Client: An aromatic ring stands out in this site, a phenylalanine on one of the target's strands. What surrounds it?

Consultant: A patch of strands and loops on the metallopeptidase ImmA from Clostridium, with methionine, leucine and tyrosine among its side chains. The structures and the verdicts we discuss all come from computation, not from measured affinities.

Client: The target sequence is: MHSRIKTIVRALVTKYKTNNVYELAKCLGVVLVVTNLGSSCAGSYMHLHRSKTIFLNSILNEYERIVVLAHEIGHAVLHEKTNCYFMKSRTLFLTSKIEREANLFASEFLIQDDILNKYEGYTLDEIAQAENILPDLLKLKFDMI

The starting design, a 71-residue minibinder, is: MSLEEAIEEAKKRGKAKVIWYEGINSDDIDPRIENGLPVITPYKPMLFFEIVAYLLALGVEVTPVYRKKKQ

Predicted complex (target, then binder):
């Protein structure tokens, strides 16, 4: 799982030469709708009539929006024909395989492979705090689940 | 009016409003005209996403609007 998704992410970064999630969405031809979705839904991915649309909840802060967008792009890349929405209150570890793969995609795209090299002797929680990264994403990337 | 009639009017005018209505969960959809503008209110999250995505694919300018459950 990690190997396949890591390879896909590396291929996308090489092809489109970007580490910016908004630029990646543009390169992939995704229509982005940012609007208030209430308190329980973070975003959604829809594939209808050969058009890919990602919905993002406008109440998300800047970091949350980037993470959710990366997650929904994961669906657009890995689960193209599966319509999905992402519950804001869910934890990254207690989700279906489809949601876990989208979270892994997000972690692989957003977190550099060499991040641990900068933090000799630190726990993943300490690194997550220092880098302002969701601990669960960092743990997911490095197989800590 | 029917959902089909509202969609056709949205295509003609190039504009529509679609309302995200939190707190209700039913297959009902309330398509109507307000001030000459098609307004469509689905009462299920997946219907909201589907209708907005469909109208966008048709080239309609969609204004999504959030509302809480009435009463």
């Amino acid at each position: 799982m990690h190997s396949r998704i890591k390879t896909i992410v590396r291929a996308l970064v090489t092809k489109y030469k970007t580490n910016n999630v908004y630029e990646l969405a543009k390169c992939l031809g995704v229509v982005l709708v940012v609007t208030n979705l209430g308190s329980s839904c973070a975003g959604s991915y829809m594939h209808l009539h050969r058009s890919k649309t990602i919905f993002l909840n406008s109440i998300l802060n800047e970091y949350e929006r980037i993470v959710v967008l990366a997650h929904e792009i994961g669906h657009a890349v890995l689960h193209e024909k599966t319509n999905c929405y992402f519950m804001k209150s869910r934890t990254l570890f207690l989700t279906s395989k489809i949601e876990r793969e989208a979270n892994l995609f997000a972690s692989e795209f957003l977190i550099q492979d060499d991040i641990l090299n900068k933090y000799e002797g630190y726990t993943l929680d300490e690194i997550a705090q220092a880098e302002n990264i969701l601990p669960d994403l960092l743990k997911l990337k490095f197989d800590m689940i | 009016m029917s959902l089909e009639e509202a969609i056709e009017e949205a295509k003609k005018r190039g504009k529509a409003k679609v309302i995200w209505y939190e707190g209700i969960n039913s297959d009902d959809i309330d398509p109507r005209i307000e001030n000459g503008l098609p307004v469509i209110t689905p009462y299920k999250p997946m219907l909201f996403f589907e209708i907005v995505a469909y109208l966008l694919a048709l080239g309609v300018e969609v204004t999504p609007v959030y509302r809480k459950k009435k009463q």

Each step makes replacements in the working design and is compared with it. We begin with W20R+E22L+F49Y+Y66L. Binder W20 touches target L37 and hydrogen-bonds to its backbone, E22 meets target G38 and the S39 backbone, F49 sits among target L37, S44, M46, F55 and Y85, and Y66 covers target N36 and G38. I claim the variant is predicted to bind about equally. True or false?

Consultant: False; it is predicted to bind far worse, and has no reliable placement. Losing two aromatic rings and pushing a hydroxyl into a greasy patch could each contribute.

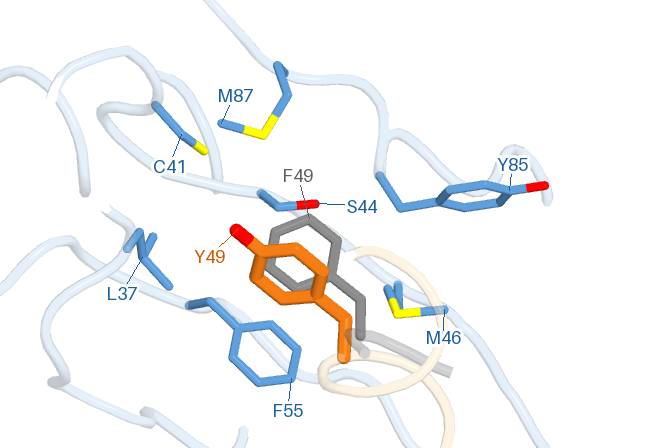
F49Y near target L37, M46, F55 and Y85, with the old side chain gray, the new one orange and target residues blue. Here and below, any dashes link polar atoms that lie close in one sampled model; the discussion ignores those that don't recur across predictions.

Client: W20F+Y66A changes both rings facing the target's N36 to G38 loop. Keep or toss?

Consultant: Toss; predicted binding worsens greatly, leaving the pose uncertain. Phenylalanine lacks tryptophan's hydrogen-bond donor, and alanine probably covers too little of the loop.

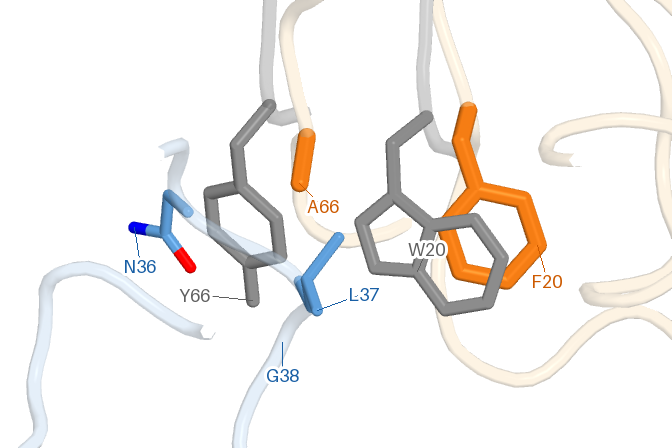
Y66A and W20F beside target N36, L37 and G38.

Client: Evaluate F49M+L56Y+A57L+Y66V. Besides the central F49 and loop-facing Y66, it changes L56, which grazes target V31, V33 and T53, and A57, which grazes target H49 and S51.

Consultant: Computed affinity falls steeply. With no dependable pose I can only guess: larger side chains may crowd the helix's end, while valine may leave the target loop uncovered.

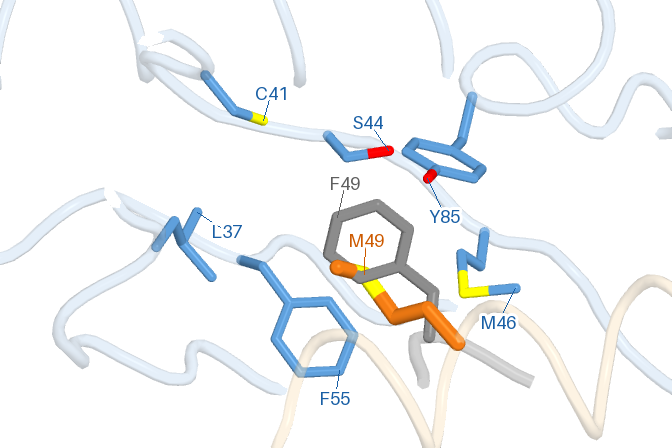
F49M among target L37, S44, M46, F55 and Y85.

Client: Should I prioritize W20Y+F49M+P64L+K68E? W20 lies on target L37, F49 by target M46 and F55, and P64 on target T35; K68 has no lasting contact.

Consultant: Yes; predicted binding rises greatly, and this becomes the working design. Y20 still touches target L37, without the backbone hydrogen bond, and L64 stays on target T35. M49 meets target L37, C41, S44, M46 and F55. Binder F48 gains target T35 and L37, and E50 hydrogen-bonds to target Y85, though binder M46 leaves target M46. Flexible methionine may let the helix settle better, but F49M also appears in the previous step, so it cannot take the credit alone.

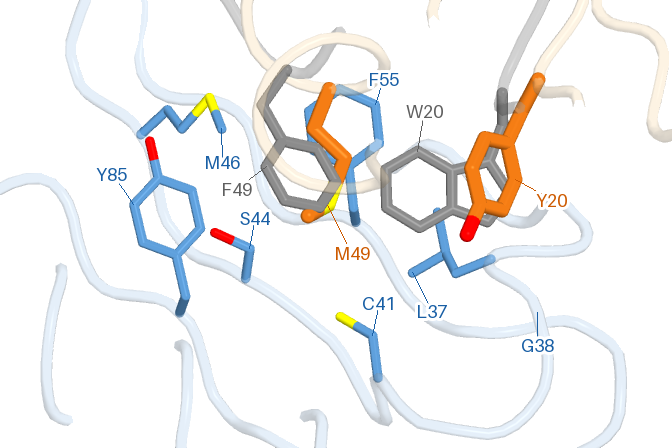
F49M and W20Y with target L37, C41, M46 and F55.

Client: If the binder carried G14K+K44D+M49A+Y66K, would its predicted binding get stronger? G14 and K44 sit in binder loops without steady target contact, M49 fills the central patch, and Y66 covers target N36 and G38.

Consultant: No, it is expected to weaken severely, and the binder's position becomes unclear. Alanine probably leaves a hollow, and lysine lacks tyrosine's flat face.

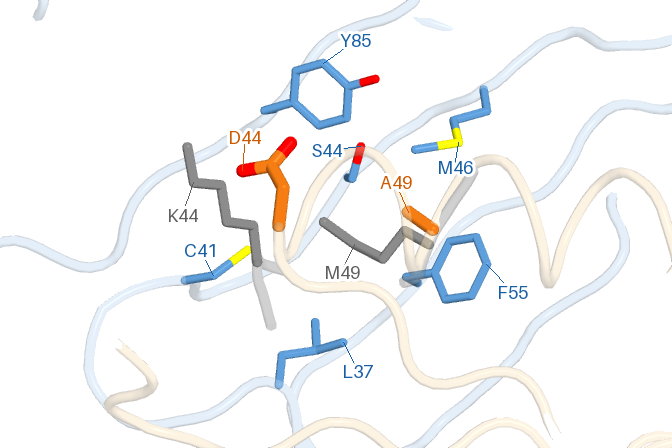
M49A and K44D, laid onto the earlier design's pose, with target L37, M46 and F55.

Client: True or false: M49L+A53T is expected to favor binding. Both binder residues touch target F55, with M49 also reaching the surrounding patch.

Consultant: False; the prediction strongly disfavors it and offers no trustworthy pose. Both new side chains branch, so they may fit poorly where a slender chain and a methyl group meet the ring.

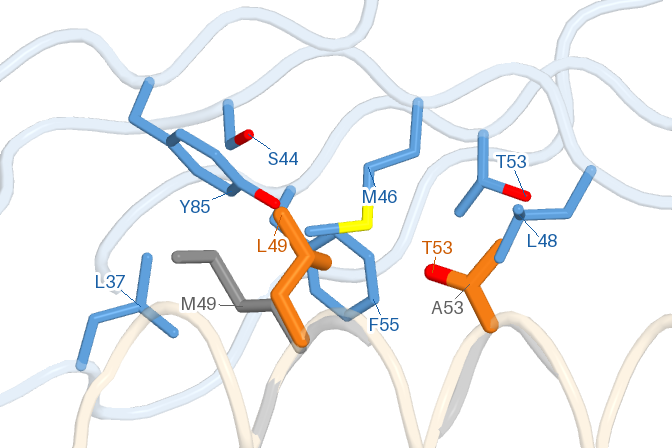
M49L and A53T, laid onto the earlier design's pose, near target M46, T53 and F55.

Client: In the working design, Y20 touches target L37, E22 touches target G38 and hydrogen-bonds to S39, A57 meets target H49, and Y66 covers target N36 and G38. I claim Y20Q+E22Q+A57T+Y66N leaves predicted binding about the same.

Consultant: False; modelled binding is far worse. Q20 hydrogen-bonds to the target's N36 backbone and N66 to target T35, but Q22 only skims the loop and T57 only skims target L48 and S51. Binder F48 loses target L37, and E50 loses its bond to target Y85. The new hydrogen bonds apparently cannot repay the lost contacts.

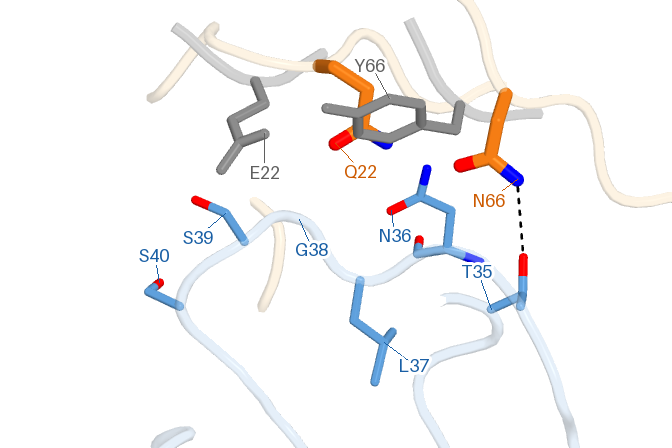
E22Q and Y66N along target T35, N36, G38 and S39.

Client: M49L+Y66P alters the binder's contacts with both the target's F55 patch and its N36 loop. Keep or toss?

Consultant: Toss; computed binding is much worse, with no settled pose. Proline may disturb the binder strand, and leucine may not follow methionine's path.

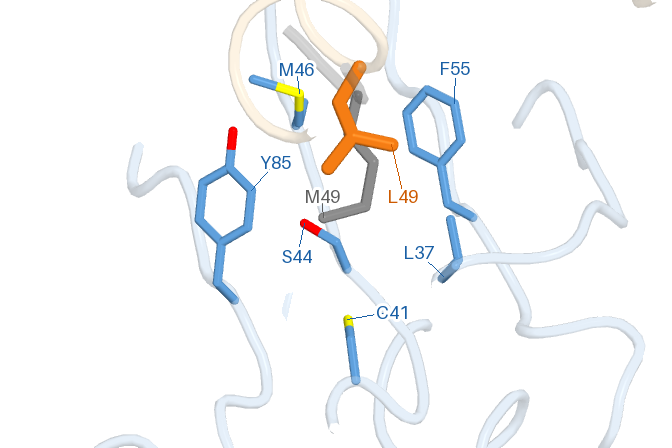
M49L among target L37, C41, M46 and F55.

Client: Evaluate E50D+A53L+Y54W+A57S. On the binder helix, E50 touches target M46 and bonds to Y85, A53 meets target F55, and Y54 and A57 meet target H49.

Consultant: Predicted affinity drops sharply, and the arrangement is uncertain. Aspartate may be too short to reach target Y85, and leucine too bulky against target F55.

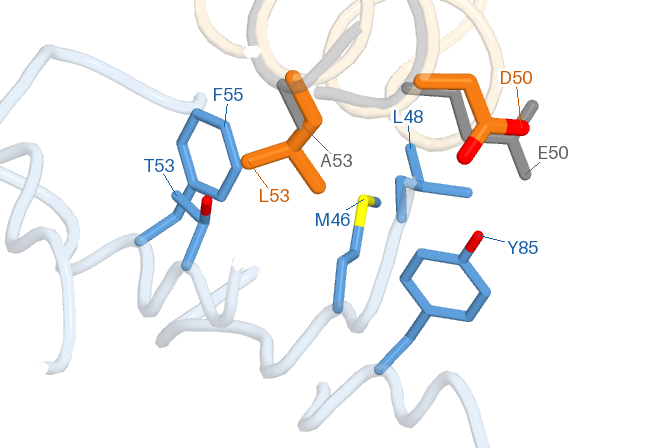
E50D and A53L, laid onto the earlier design's pose, near target M46, F55 and Y85.

Client: Should I prioritize M46I+V52A+A57S+Y66S? Binder M46 touches target Y85, V52 target F55, A57 target H49, and Y66 target N36 and G38.

Consultant: No; expected binding falls a long way. I46 and A52 keep their partners, while S57 only brushes target L48, H49 and S51. S66 touches target N36 and bonds to its backbone, but misses G38. Smaller side chains probably bury less surface even where contacts survive.

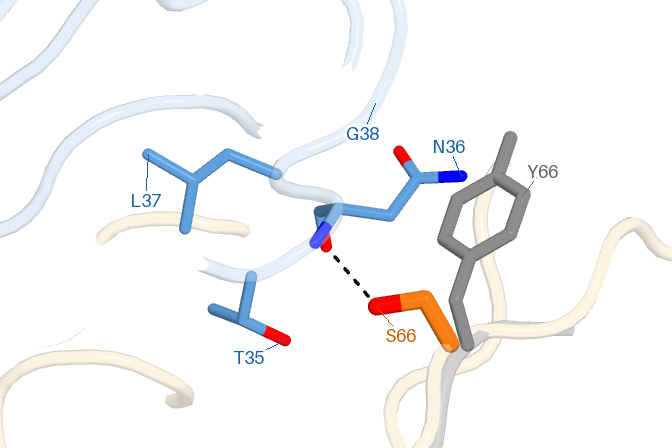
Y66S beside target T35, N36, L37 and G38.

Client: Would F48Q+M49V+L64F+Y66T strengthen modelled binding? Binder F48 touches target T35 and L37, L64 also meets T35, and M49 and Y66 sit as before.

Consultant: No, it is predicted to weaken greatly, without a credible pose. Glutamine and threonine remove rings from beside the target loop, and valine probably lacks methionine's reach.

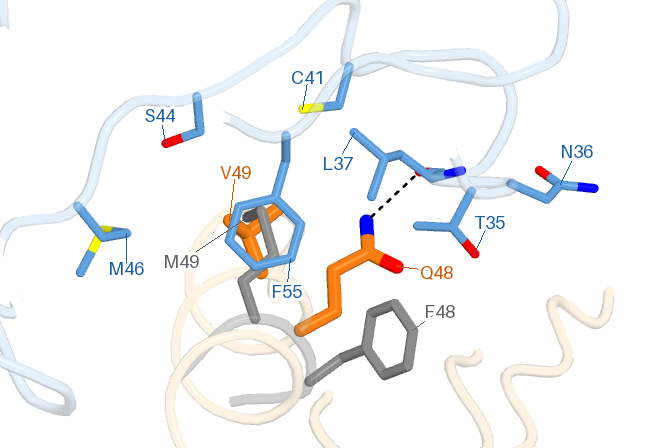
M49V and F48Q near target T35, L37, M46 and F55.

Client: True or false: M49E+E50K+A53E+A57L is expected to favor binding. Binder M49 and A53 touch target F55, E50 meets target M46 and Y85, and A57 meets target H49.

Consultant: False; it is heavily disfavored in the prediction, and cannot be placed reliably. Burying carboxylates against hydrophobic side chains strips them of water, a plausible cause.

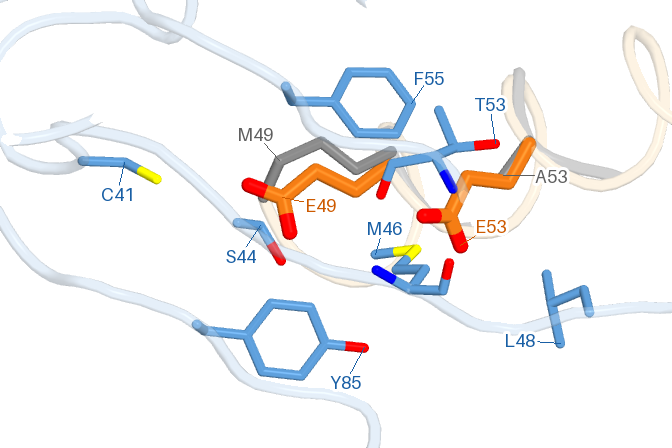
M49E and A53E, laid onto the earlier design's pose, by target M46, F55 and Y85.

Client: Binder Y20 rests on target L37, and P45, at the start of the interface helix, just grazes it. I claim Y20Q+P45F leaves computed binding about the same.

Consultant: False; predicted binding is far worse, and the pose is unresolved. Glutamine may cover the leucine poorly, as the earlier Y20Q variant also suggests, so P45F is hard to judge.

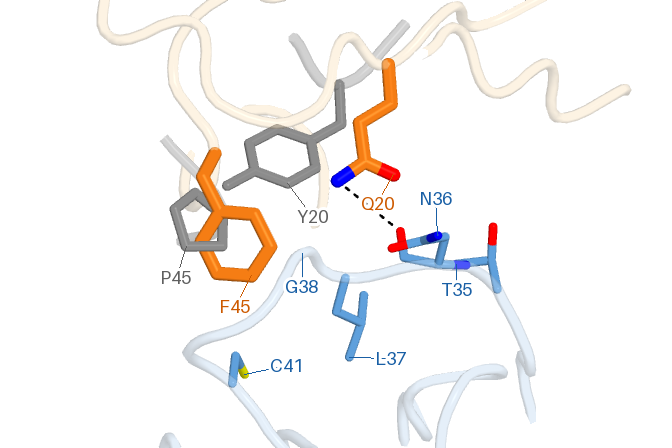
P45F and Y20Q around target L37, G38 and C41.

Client: M46D+M49A replaces the binder methionine on target Y85 and the one in the central patch. Keep or toss?

Consultant: Toss; modelled binding worsens drastically, with no clear pose. Exchanging long nonpolar chains for a charge and a methyl group probably removes much of the hydrophobic contact.

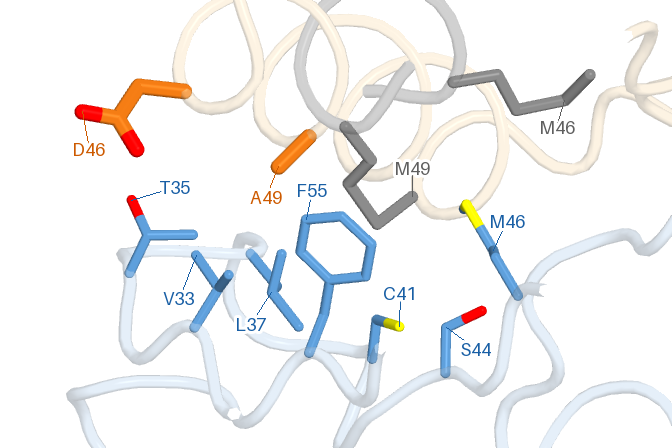
M49A and M46D with target L37, S44, M46 and F55.

Client: Evaluate P45L+L47D. Binder P45 grazes target L37, and L47 makes no steady target contact.

Consultant: Predicted affinity plainly increases, and this becomes the working design. L45 nestles against target L37 and C41, while D47 makes no lasting contact. Binder E50 gains target L48, though E22 loses its hold on target G38 and S39. Leucine plausibly extends the hydrophobic contact, and aspartate can suit a helix's first turn, but their effects are not separated.

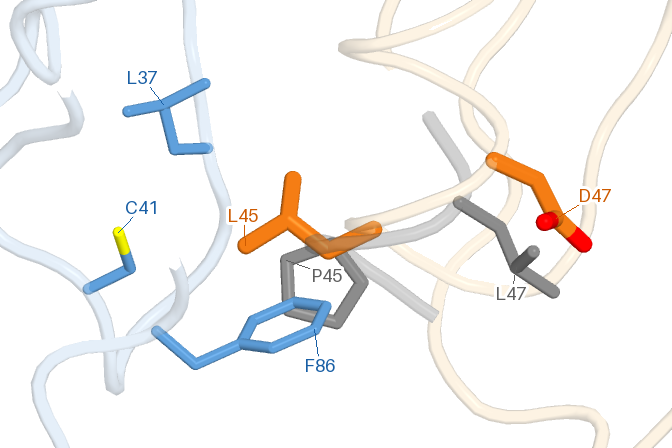
P45L and L47D near target L37, C41 and F86.

Client: Should I prioritize Y20R+E22R+F48I+Y66K? Y20 touches target L37, E22 now just skims target G38 and S39, F48 meets target T35, and Y66 covers target N36 and G38.

Consultant: No; computed binding falls steeply, and the placement is doubtful. Flexible, charged chains seem poor substitutes for rings along this uncharged loop.

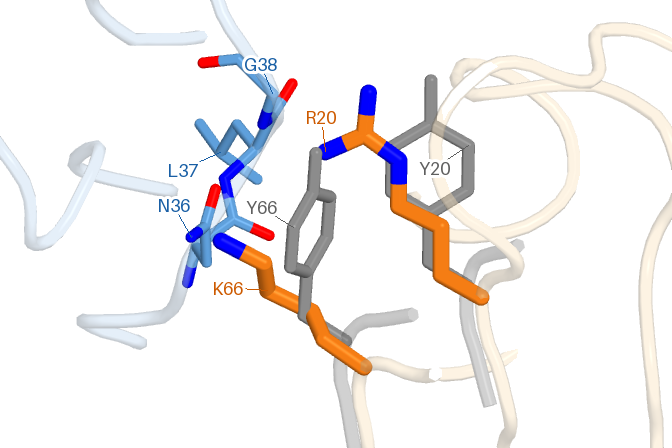
Y20R and Y66K, laid onto the earlier design's pose, beside target N36, L37 and G38.

Client: Would N25S+V52T strengthen computed binding? N25 is in a binder loop with no steady target contact, and V52 touches target F55.

Consultant: No, predicted binding stays about the same, so the working design stands. S25 makes no lasting contact, T52 keeps target F55, and binder F48 regains target L37. Threonine's valine-like shape probably preserves the fit.

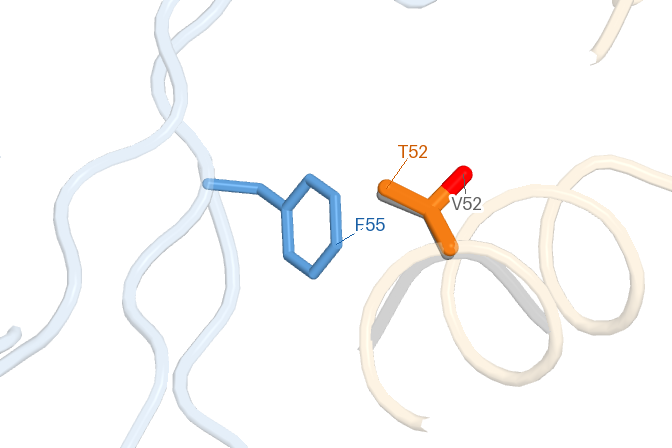
V52T against target F55.

Client: True or false: F48Y+L56V+A57E+Y66R is expected to favor binding. F48 touches target T35, L56 grazes target V31 and V33, A57 grazes target H49 and S51, and Y66 covers target N36 and G38.

Consultant: False; it is predicted to disfavor binding strongly. Y48 touches and hydrogen-bonds to target T35, and E57 bonds to target S51. But V56 skims only target V31, R66 keeps only target N36, Y20 loses target L37, and E50 loses target L48. Again, added hydrogen bonds seem not to offset lost packing.

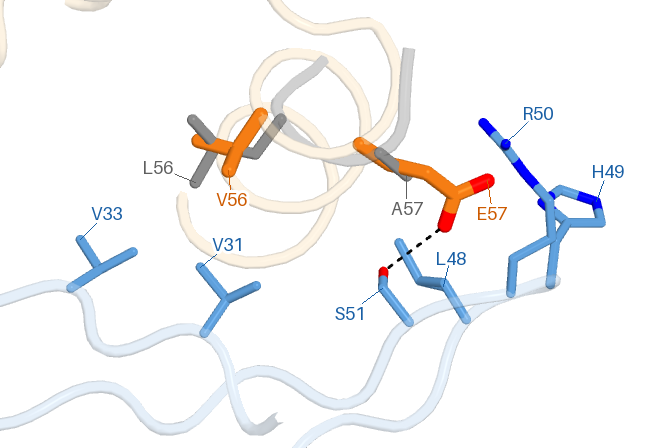
A57E and L56V near target V31, V33, H49 and S51.

Client: Neither binder N25 nor L55 steadily touches the target. I claim the N25S+L55I variant is predicted to bind about equally.

Consultant: True, according to the prediction, and the working design stays. Neither new residue makes a lasting contact, which probably explains it, although binder F48 again picks up target L37.

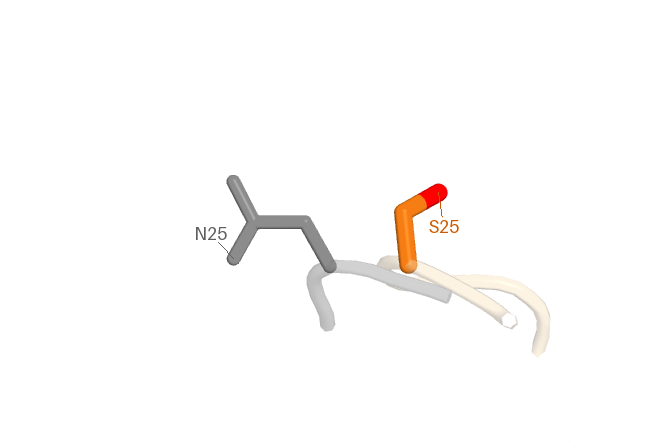
N25S, with no target residue close enough to be drawn.

Client: Which design comes out best overall?

Consultant: The one carrying W20Y+P45L+L47D+F49M+P64L+K68E. It is predicted to bind far better than the start, with a confidently modelled interface. Its sequence is: MSLEEAIEEAKKRGKAKVIYYEGINSDDIDPRIENGLPVITPYKLMDFMEIVAYLLALGVEVTLVYREKKQ

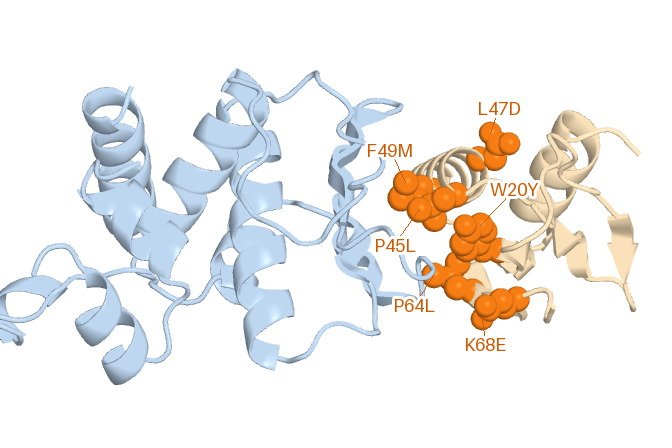
The whole final complex, with the target pale blue, the binder pale orange and side chains that differ from the start as orange spheres.

Client: So what does this target want from a binder?

Consultant: The predictions favor a closely fitted, mostly nonpolar helix face. Binder M49 lies against target S44, M46 and F55, with small A53 and a valine or threonine at 52 also meeting that ring. Binder L45 covers target L37 and C41, and binder M46 meets target Y85. E50 supplies a hydrogen bond to that tyrosine, and Y54 meets target H49.

Along the target's T35 to G38 stretch, they favor broad side chains: binder Y20 on L37, F48 and L64 on T35, and Y66 over N36 and G38. Binder positions 25 and 55 tolerate the mild replacements tried.

They disfavor shrinking, branching or charging the binder's methionine at 49, crowding position 53, and trading rings for small or charged side chains, even when a hydrogen bond appears. Every variant that replaces Y66 is predicted to bind far worse. Those replacements all come in combinations, so treat these as patterns in the predictions, with no single residue proven responsible.